Researcher: The target is nitrilotriacetate monooxygenase from Hyphomicrobiales: MPPATPPLSEALPFDAAEFRAAMRNVPGTVSIVTTGQAPFRHGLTLTAGCSLSAAPPSVLVCVNRSAGAHDTILSSGAFCWNILGVEHLDLALKFSGQDGSKGDVRFADGVWCDLTTGAPSLIGAVCSFDCRVVNAYSESSHTIFTGEVVAQTTRGRGEPLVYMDGSFAALTAL

The starting minibinder is: QYFNLQNMTEEEFEKLKKYFEKLIKEDPSALFMFEQIFEHMKKKAKDEEDLKNVEMFAKIYEEFKEYLIKNGKLKSKDSQ

Folding the sequences together gives this model.
Amino acid sequence: MPPATPPLSEALPFDAAEFRAAMRNVPGTVSIVTTGQAPFRHGLTLTAGCSLSAAPPSVLVCVNRSAGAHDTILSSGAFCWNILGVEHLDLALKFSGQDGSKGDVRFADGVWCDLTTGAPSLIGAVCSFDCRVVNAYSESSHTIFTGEVVAQTTRGRGEPLVYMDGSFAALTAL
Amino acid sequence: QYFNLQNMTEEEFEKLKKYFEKLIKEDPSALFMFEQIFEHMKKKAKDEEDLKNVEMFAKIYEEFKEYLIKNGKLKSKDSQ
Repeated sequence: MPPATPPLSEALPFDAAEFRAAMRNVPGTVSIVTTGQAPFRHGLTLTAGCSLSAAPPSVLVCVNRSAGAHDTILSSGAFCWNILGVEHLDLALKFSGQDGSKGDVRFADGVWCDLTTGAPSLIGAVCSFDCRVVNAYSESSHTIFTGEVVAQTTRGRGEPLVYMDGSFAALTAL
Repeated sequence: QYFNLQNMTEEEFEKLKKYFEKLIKEDPSALFMFEQIFEHMKKKAKDEEDLKNVEMFAKIYEEFKEYLIKNGKLKSKDSQ
């Protein structure tokens, strides 16, 4: 008898290089997720964040489990999701680890305040969402943190920083 | 720079004011961000010290509005 079709779990995973190549066509909103309080603040540049719900106002962010911010989000139960403008390119590079800095020293750049949770909020961001962690779902290399928004700021007309195809960019209206 | 909005010295307050002056001169919509911080502080105020901080922010907010009205970037209103 010929062998049955193998279960999906026995199939080879889809090619990661092909996946990454396709993802270069997907624009991402550049943000910094921040957590903790001095001298134990952490922050990480990411594009993996979005709104979750308006009732209650909620967002999510996907944070690499190896990132310095990860465990501090868990232990503090809080994070700020800071949407960067085009003027924040250098800050985005710093919080992605370009200069090798980690932890609290990254916050020497930028202007930060607290709102409700104590997580650092970026003054001058396009918008900043101060969040209490509701759930944490670990999957593969990342944890999805869901957060209820308990305070926020916005500039009203920010120019968001975008990342696409290996480059930072700005938006132009049609 | 870090501002602990719940407990600011007078020196820190002046630094924050100057930073917002710069932001608002470059982008008048930054007044909206200042307004939201001000509303947040009003919501959280519990004691007389908090109310003093709220009063200081209110004065600065009026200064920023006056500046923008003077420069044609904001419309004046009688009962706002």

Modeller: Every structure and every effect on binding here is computed by a prediction model, not measured.

Researcher: Binder S29, in helix 2, hydrogen-bonds to the backbone of target R155. Is binding lower or higher after S29Y?

Modeller: Lower, the prediction says. The tyrosine lies against target R157 and the hydrogen bond is gone. The bulky ring probably fits poorly beside this target loop.

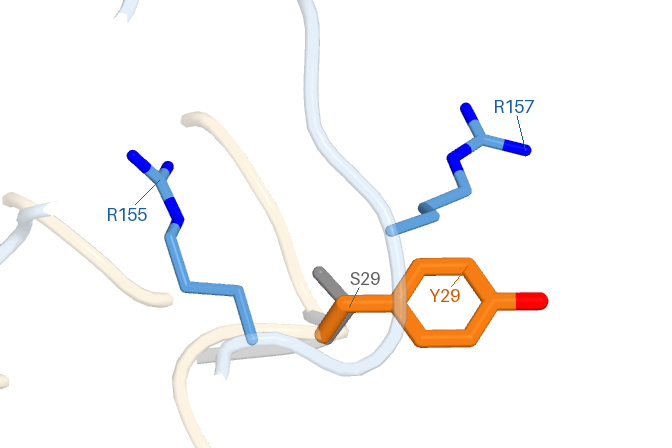
S29Y beside target R155 and R157, with the old side chain gray, the new one orange and target residues blue. Each close-up shows one of several predicted models, with close polar atoms joined by dashes; the description keeps to bonds found in a majority of the models.

Researcher: Binder D27, in a loop, forms a salt bridge with target R155. With D27H, would the complex be more or less stable?

Modeller: About equally stable, as modelled. Histidine rests against R155, while binder Y2 gains a hydrogen bond to target D114 and binder A30 a backbone bond to R155. These may offset the lost charge pair.

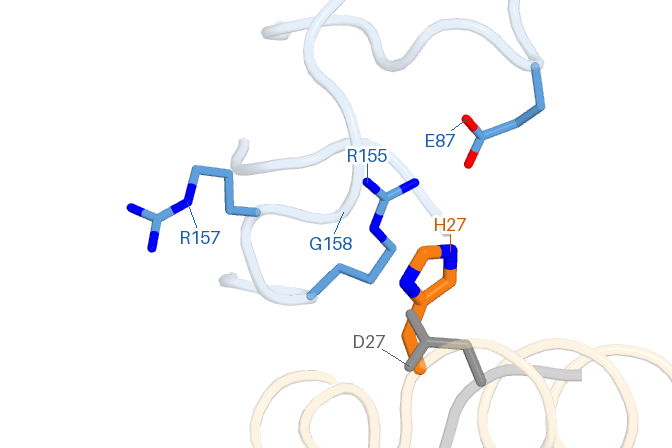
D27H with target E87, R155, R157 and G158.

Researcher: Binder Q36, in helix 2, touches target T153 and hydrogen-bonds to the T154 backbone. Tell me what Q36A does to affinity.

Modeller: It leaves predicted affinity about unchanged. Alanine still touches T153 but loses the bond, and binder F32 loses contact with T154. Glutamine's bond apparently adds little.

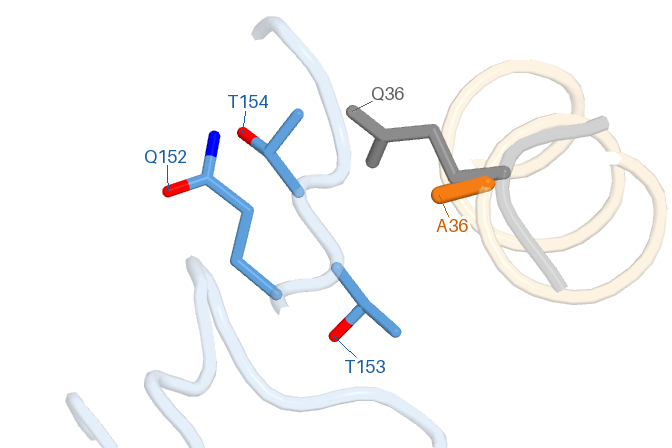
Q36A with target Q152, T153 and T154.

Researcher: Does S29E, replacing the serine bonded to target R155's backbone, improve or worsen binding?

Modeller: Neither; the prediction looks neutral. Glutamate bonds to the backbone of target R157 instead, plausibly an even trade.

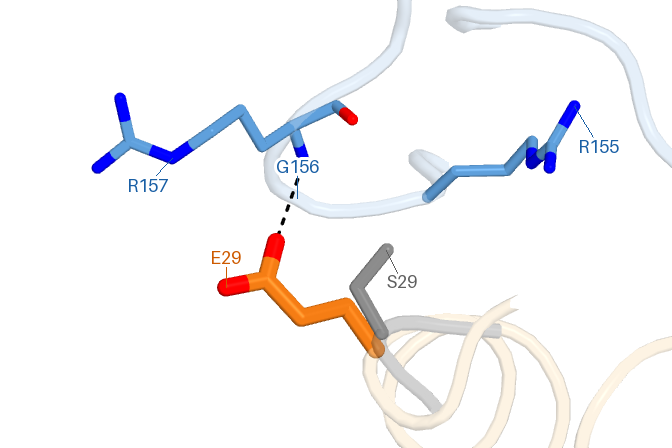
S29E with target R155, G156 and R157.

Researcher: Back to binder Q36, against target T153 and T154. Is binding lower or higher after Q36N?

Modeller: Predicted binding is higher. Asparagine keeps the T153 contact and the T154 backbone bond, although binder F32 leaves T154. A shorter side chain may make that bond while giving up less freedom of movement. This candidate becomes the template, the design that further changes build on.

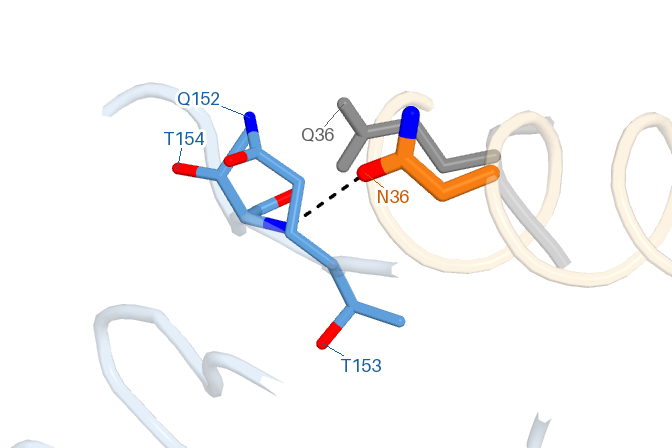
Q36N with target Q152, T153 and T154.

Researcher: Binder Y2, in the strand, lies against target W112 and C113. In helix 1, L16 grazes target I123 and L23 meets target G124, while binder N36 bonds to target T154. Would Y2E/L16T/L23E/N36D make the complex more or less stable?

Modeller: Far less stable, by prediction. The binder can't be placed reliably, so there are no new contacts to interpret. Trading hydrophobic side chains for polar or acidic ones could harm both interface and fold, but no single change can be blamed.

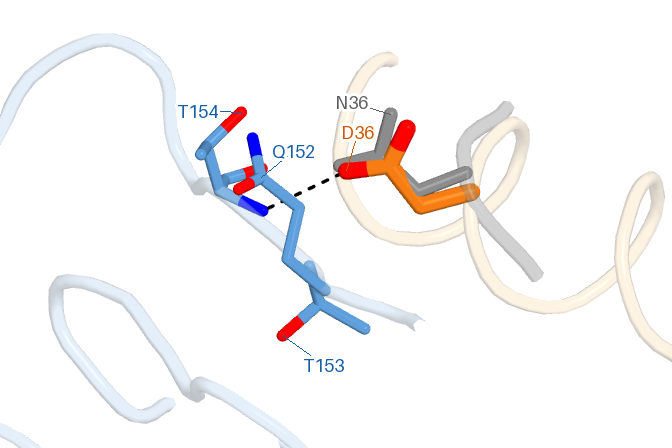
N36D with target Q152, T153 and T154.

Researcher: In helix 2, binder F32 touches target R155 and G156, and N36 meets target T153 and T154. Binder F38 and loop residue D47 make no lasting target contact. Tell me what F32E/N36Q/F38Y/D47N does to affinity.

Modeller: Computed affinity stays about level, so the template stands. E32 and Q36 both hydrogen-bond to target T154, while Y38 and N47 remain off the interface. The added bonds may compensate for giving up asparagine.

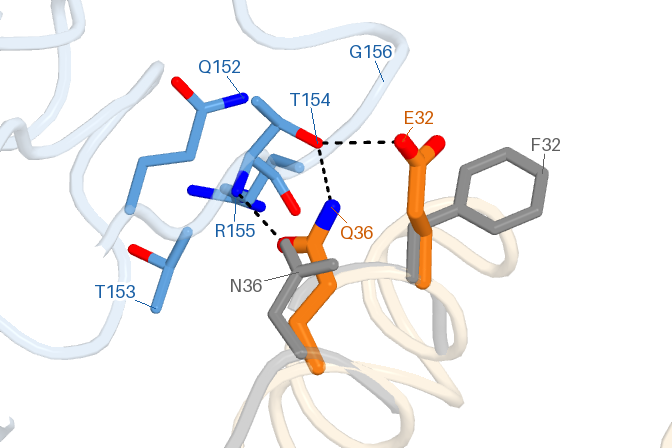
N36Q and F32E with target Q152 through G156.

Researcher: Binder Q1 pairs its backbone with target G110 and W112 and touches V111. In helix 2, S29 now bonds to the backbones of target R155 and R157, A30 grazes R155, and K44 bonds to target L115's backbone. Does Q1M/S29G/A30F/K44R improve or worsen binding?

Modeller: It improves predicted binding, and all four changes join the template. M1 and R44 keep their predecessors' contacts, G29 only brushes the target, and F30 settles against target G124 and R155. That ring is a plausible source of the gain, since glycine leaves backbone exposed for a flat group to cover, but this candidate doesn't isolate it.

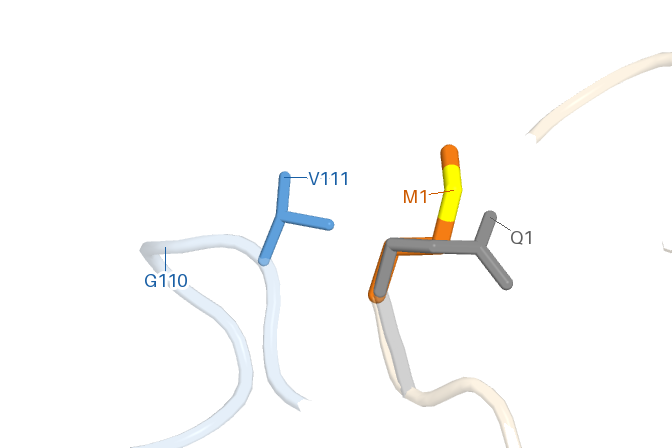
Q1M with target G110 and V111.

Researcher: Binder F30 now spans target G124 and R155. Is binding lower or higher after F30L?

Modeller: Much lower, as modelled. Leucine keeps R155 but loses G124, and binder F32 and M33 stop packing against target T154. New contacts from binder H40 and R44 don't make up for it. The aromatic ring probably helps seat this end of helix 2.

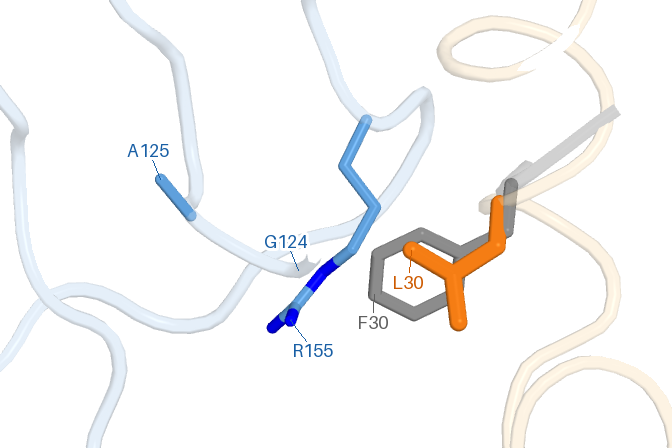
F30L with target G124, A125 and R155.

Researcher: Binder F32 lies along target T154, R155 and G156. Would F32Q leave the complex more or less stable?

Modeller: About equally stable in the prediction. Glutamine retains only T154, suggesting that this ring's other contacts are dispensable.

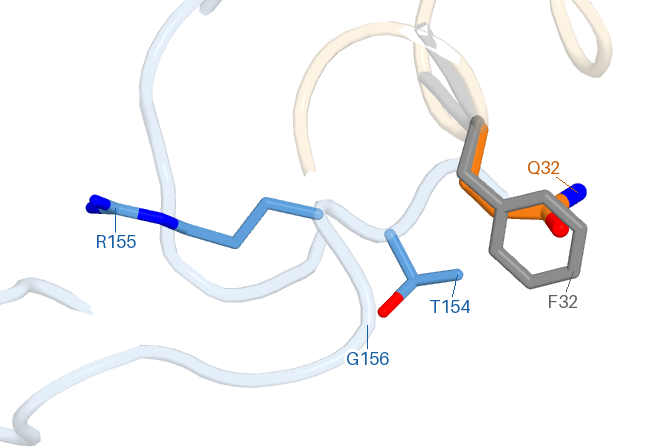
F32Q with target T154, R155 and G156.

Researcher: In helix 2, binder M33 covers target I123, G124, T153 and T154, and N36 meets the last two. Binder H40 touches target L115 and T116, while K42 has no steady target partner. Tell me what M33Q/N36Q/H40N/K42E does to affinity.

Modeller: Expected affinity hardly moves, and the template stays. Q33 bonds to the target backbone at G124, A125 and T154, Q36 to target T154, and N40 to target L115 and T116. E42 stays clear. The extra hydrogen bonds may only repay the cost of stripping water from polar groups.

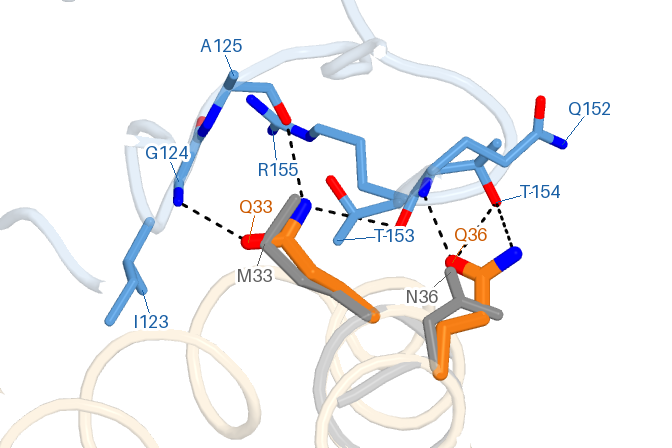
M33Q and N36Q with target I123 through A125 and Q152 through R155.

Researcher: Besides touching target L115 and T116, binder H40 hydrogen-bonds to the L115 backbone. Can you tell me whether H40V improves or worsens binding?

Modeller: It improves modelled binding and enters the template. Valine keeps only the packing against L115, and binder N36 gains contact with target Q152. A compact hydrophobic group probably suits that leucine and may let the helix settle better.

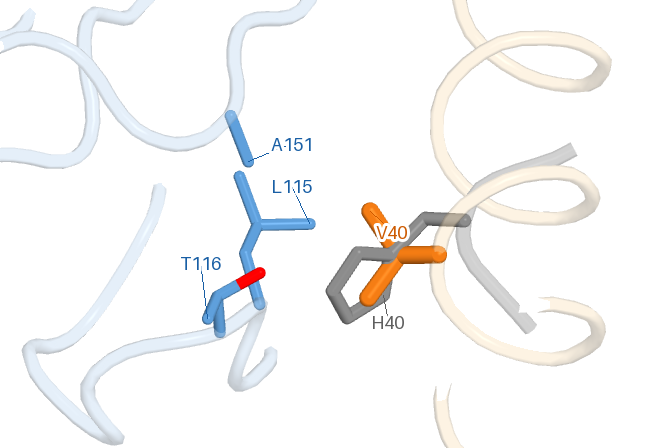
H40V with target L115, T116 and A151.

Researcher: Binder F20, in helix 1, rests on target I123. Is binding lower or higher after F20Y?

Modeller: It is predicted to be lower. Tyrosine still rests on I123, so the contacts don't explain the drop. Its hydroxyl may be unwelcome in hydrophobic surroundings.

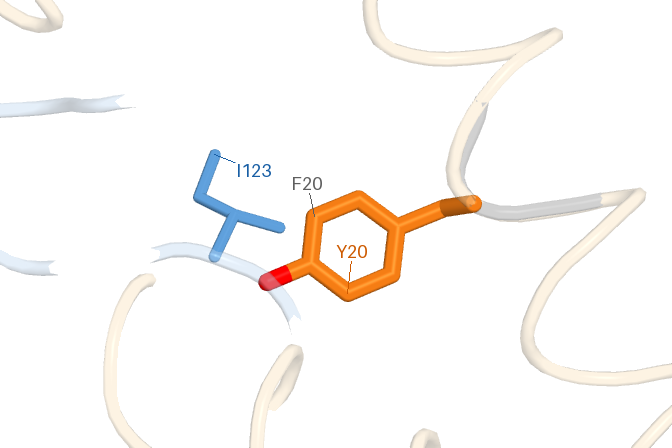
F20Y with target I123.

Researcher: Binder Y2 touches target W112 and C113. If Y2W went in, would the complex be more or less stable?

Modeller: Computed stability is about the same, so tyrosine stays. Tryptophan keeps both contacts and also reaches target D114 and P120, but that extra coverage seems to add little.

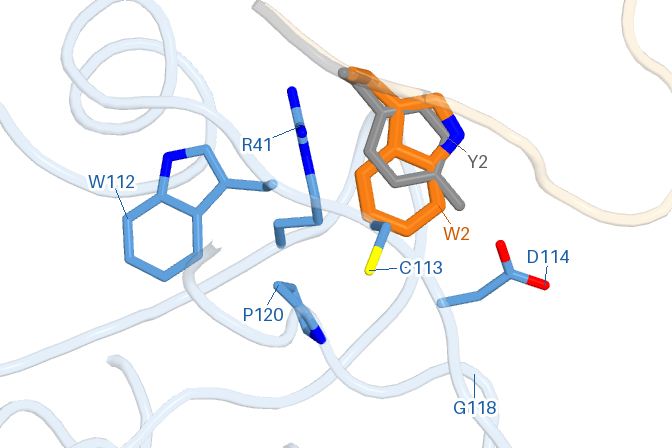
Y2W with target residues including W112, C113, D114 and P120.

Researcher: Binder M33 lies against target I123, G124, T153 and T154, and shares a backbone bond with T154. Tell me what M33Q alone does to affinity.

Modeller: It leaves predicted affinity essentially unchanged, so methionine stays. Glutamine keeps T153 and the backbone pairing, and bonds to the backbones of target G124 and A125. Those bonds appear to substitute for the lost packing.

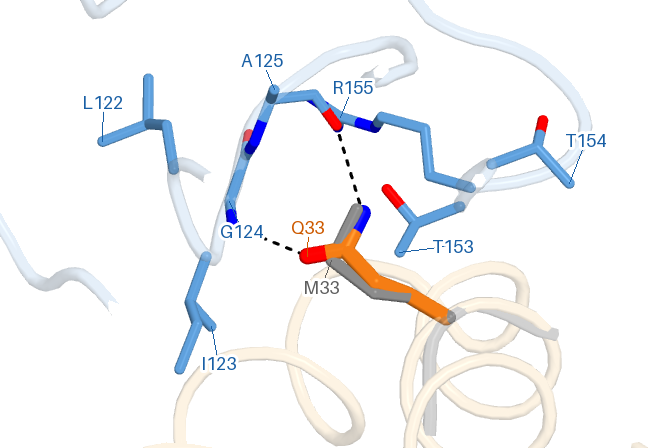
M33Q with target L122 through A125 and T153 through R155.

Researcher: Binder L5, in a loop, touches target C113 and D114 and bonds to D114 through its backbone. Binder F20 meets target I123, G29 skims target T154 through G156, and N36 contacts target Q152 through T154. Does L5Y/F20Y/G29M/N36H improve or worsen binding?

Modeller: It greatly worsens predicted binding, leaving no dependable placement from which to read contacts. F20Y is unfavorable alone, and the other larger side chains may crowd the interface, but their shares can't be separated.

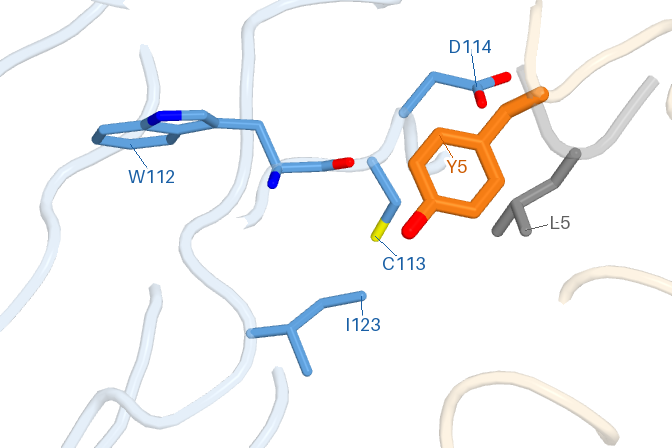
L5Y, laid onto the earlier design's pose, with target W112, C113, D114 and I123.

Researcher: Which design comes out best overall?

Modeller: The one carrying Q1M/S29G/A30F/Q36N/H40V/K44R. Its interface is modelled with confidence, and it is predicted to bind far better than the start: MYFNLQNMTEEEFEKLKKYFEKLIKEDPGFLFMFENIFEVMKKRAKDEEDLKNVEMFAKIYEEFKEYLIKNGKLKSKDSQ

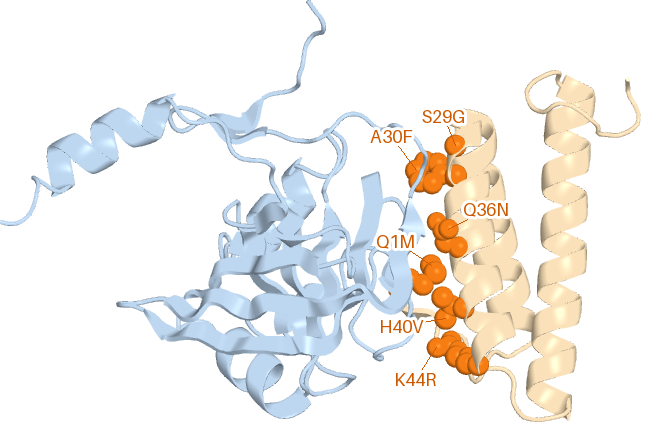
The whole final complex, with the target pale blue, the binder pale orange and side chains that differ from the start as orange spheres.

Researcher: What does this target want from a binder?

Modeller: The predictions favor a strand whose backbone pairs with target G110 and W112, with tyrosine or tryptophan at binder position 2. In helix 1, Y19 and F20 cover target I123. Along helix 2, they favor phenylalanine at 30 against target G124 and R155, the short amide of asparagine at 36 for target T154's backbone, and a compact hydrophobic valine at 40 against target L115. Binder position 33 accepts methionine or glutamine, and 32 needs no ring. Binder D27 and R44 form salt bridges with target R155 and D114 respectively, though the first appears replaceable.

The predictions argue against leucine at binder position 30, tyrosine at 20 or 29 and, less specifically, making several interface residues acidic or bulkier at once. Overall, they favor side chains that fit the surface over simply adding hydrogen bonds.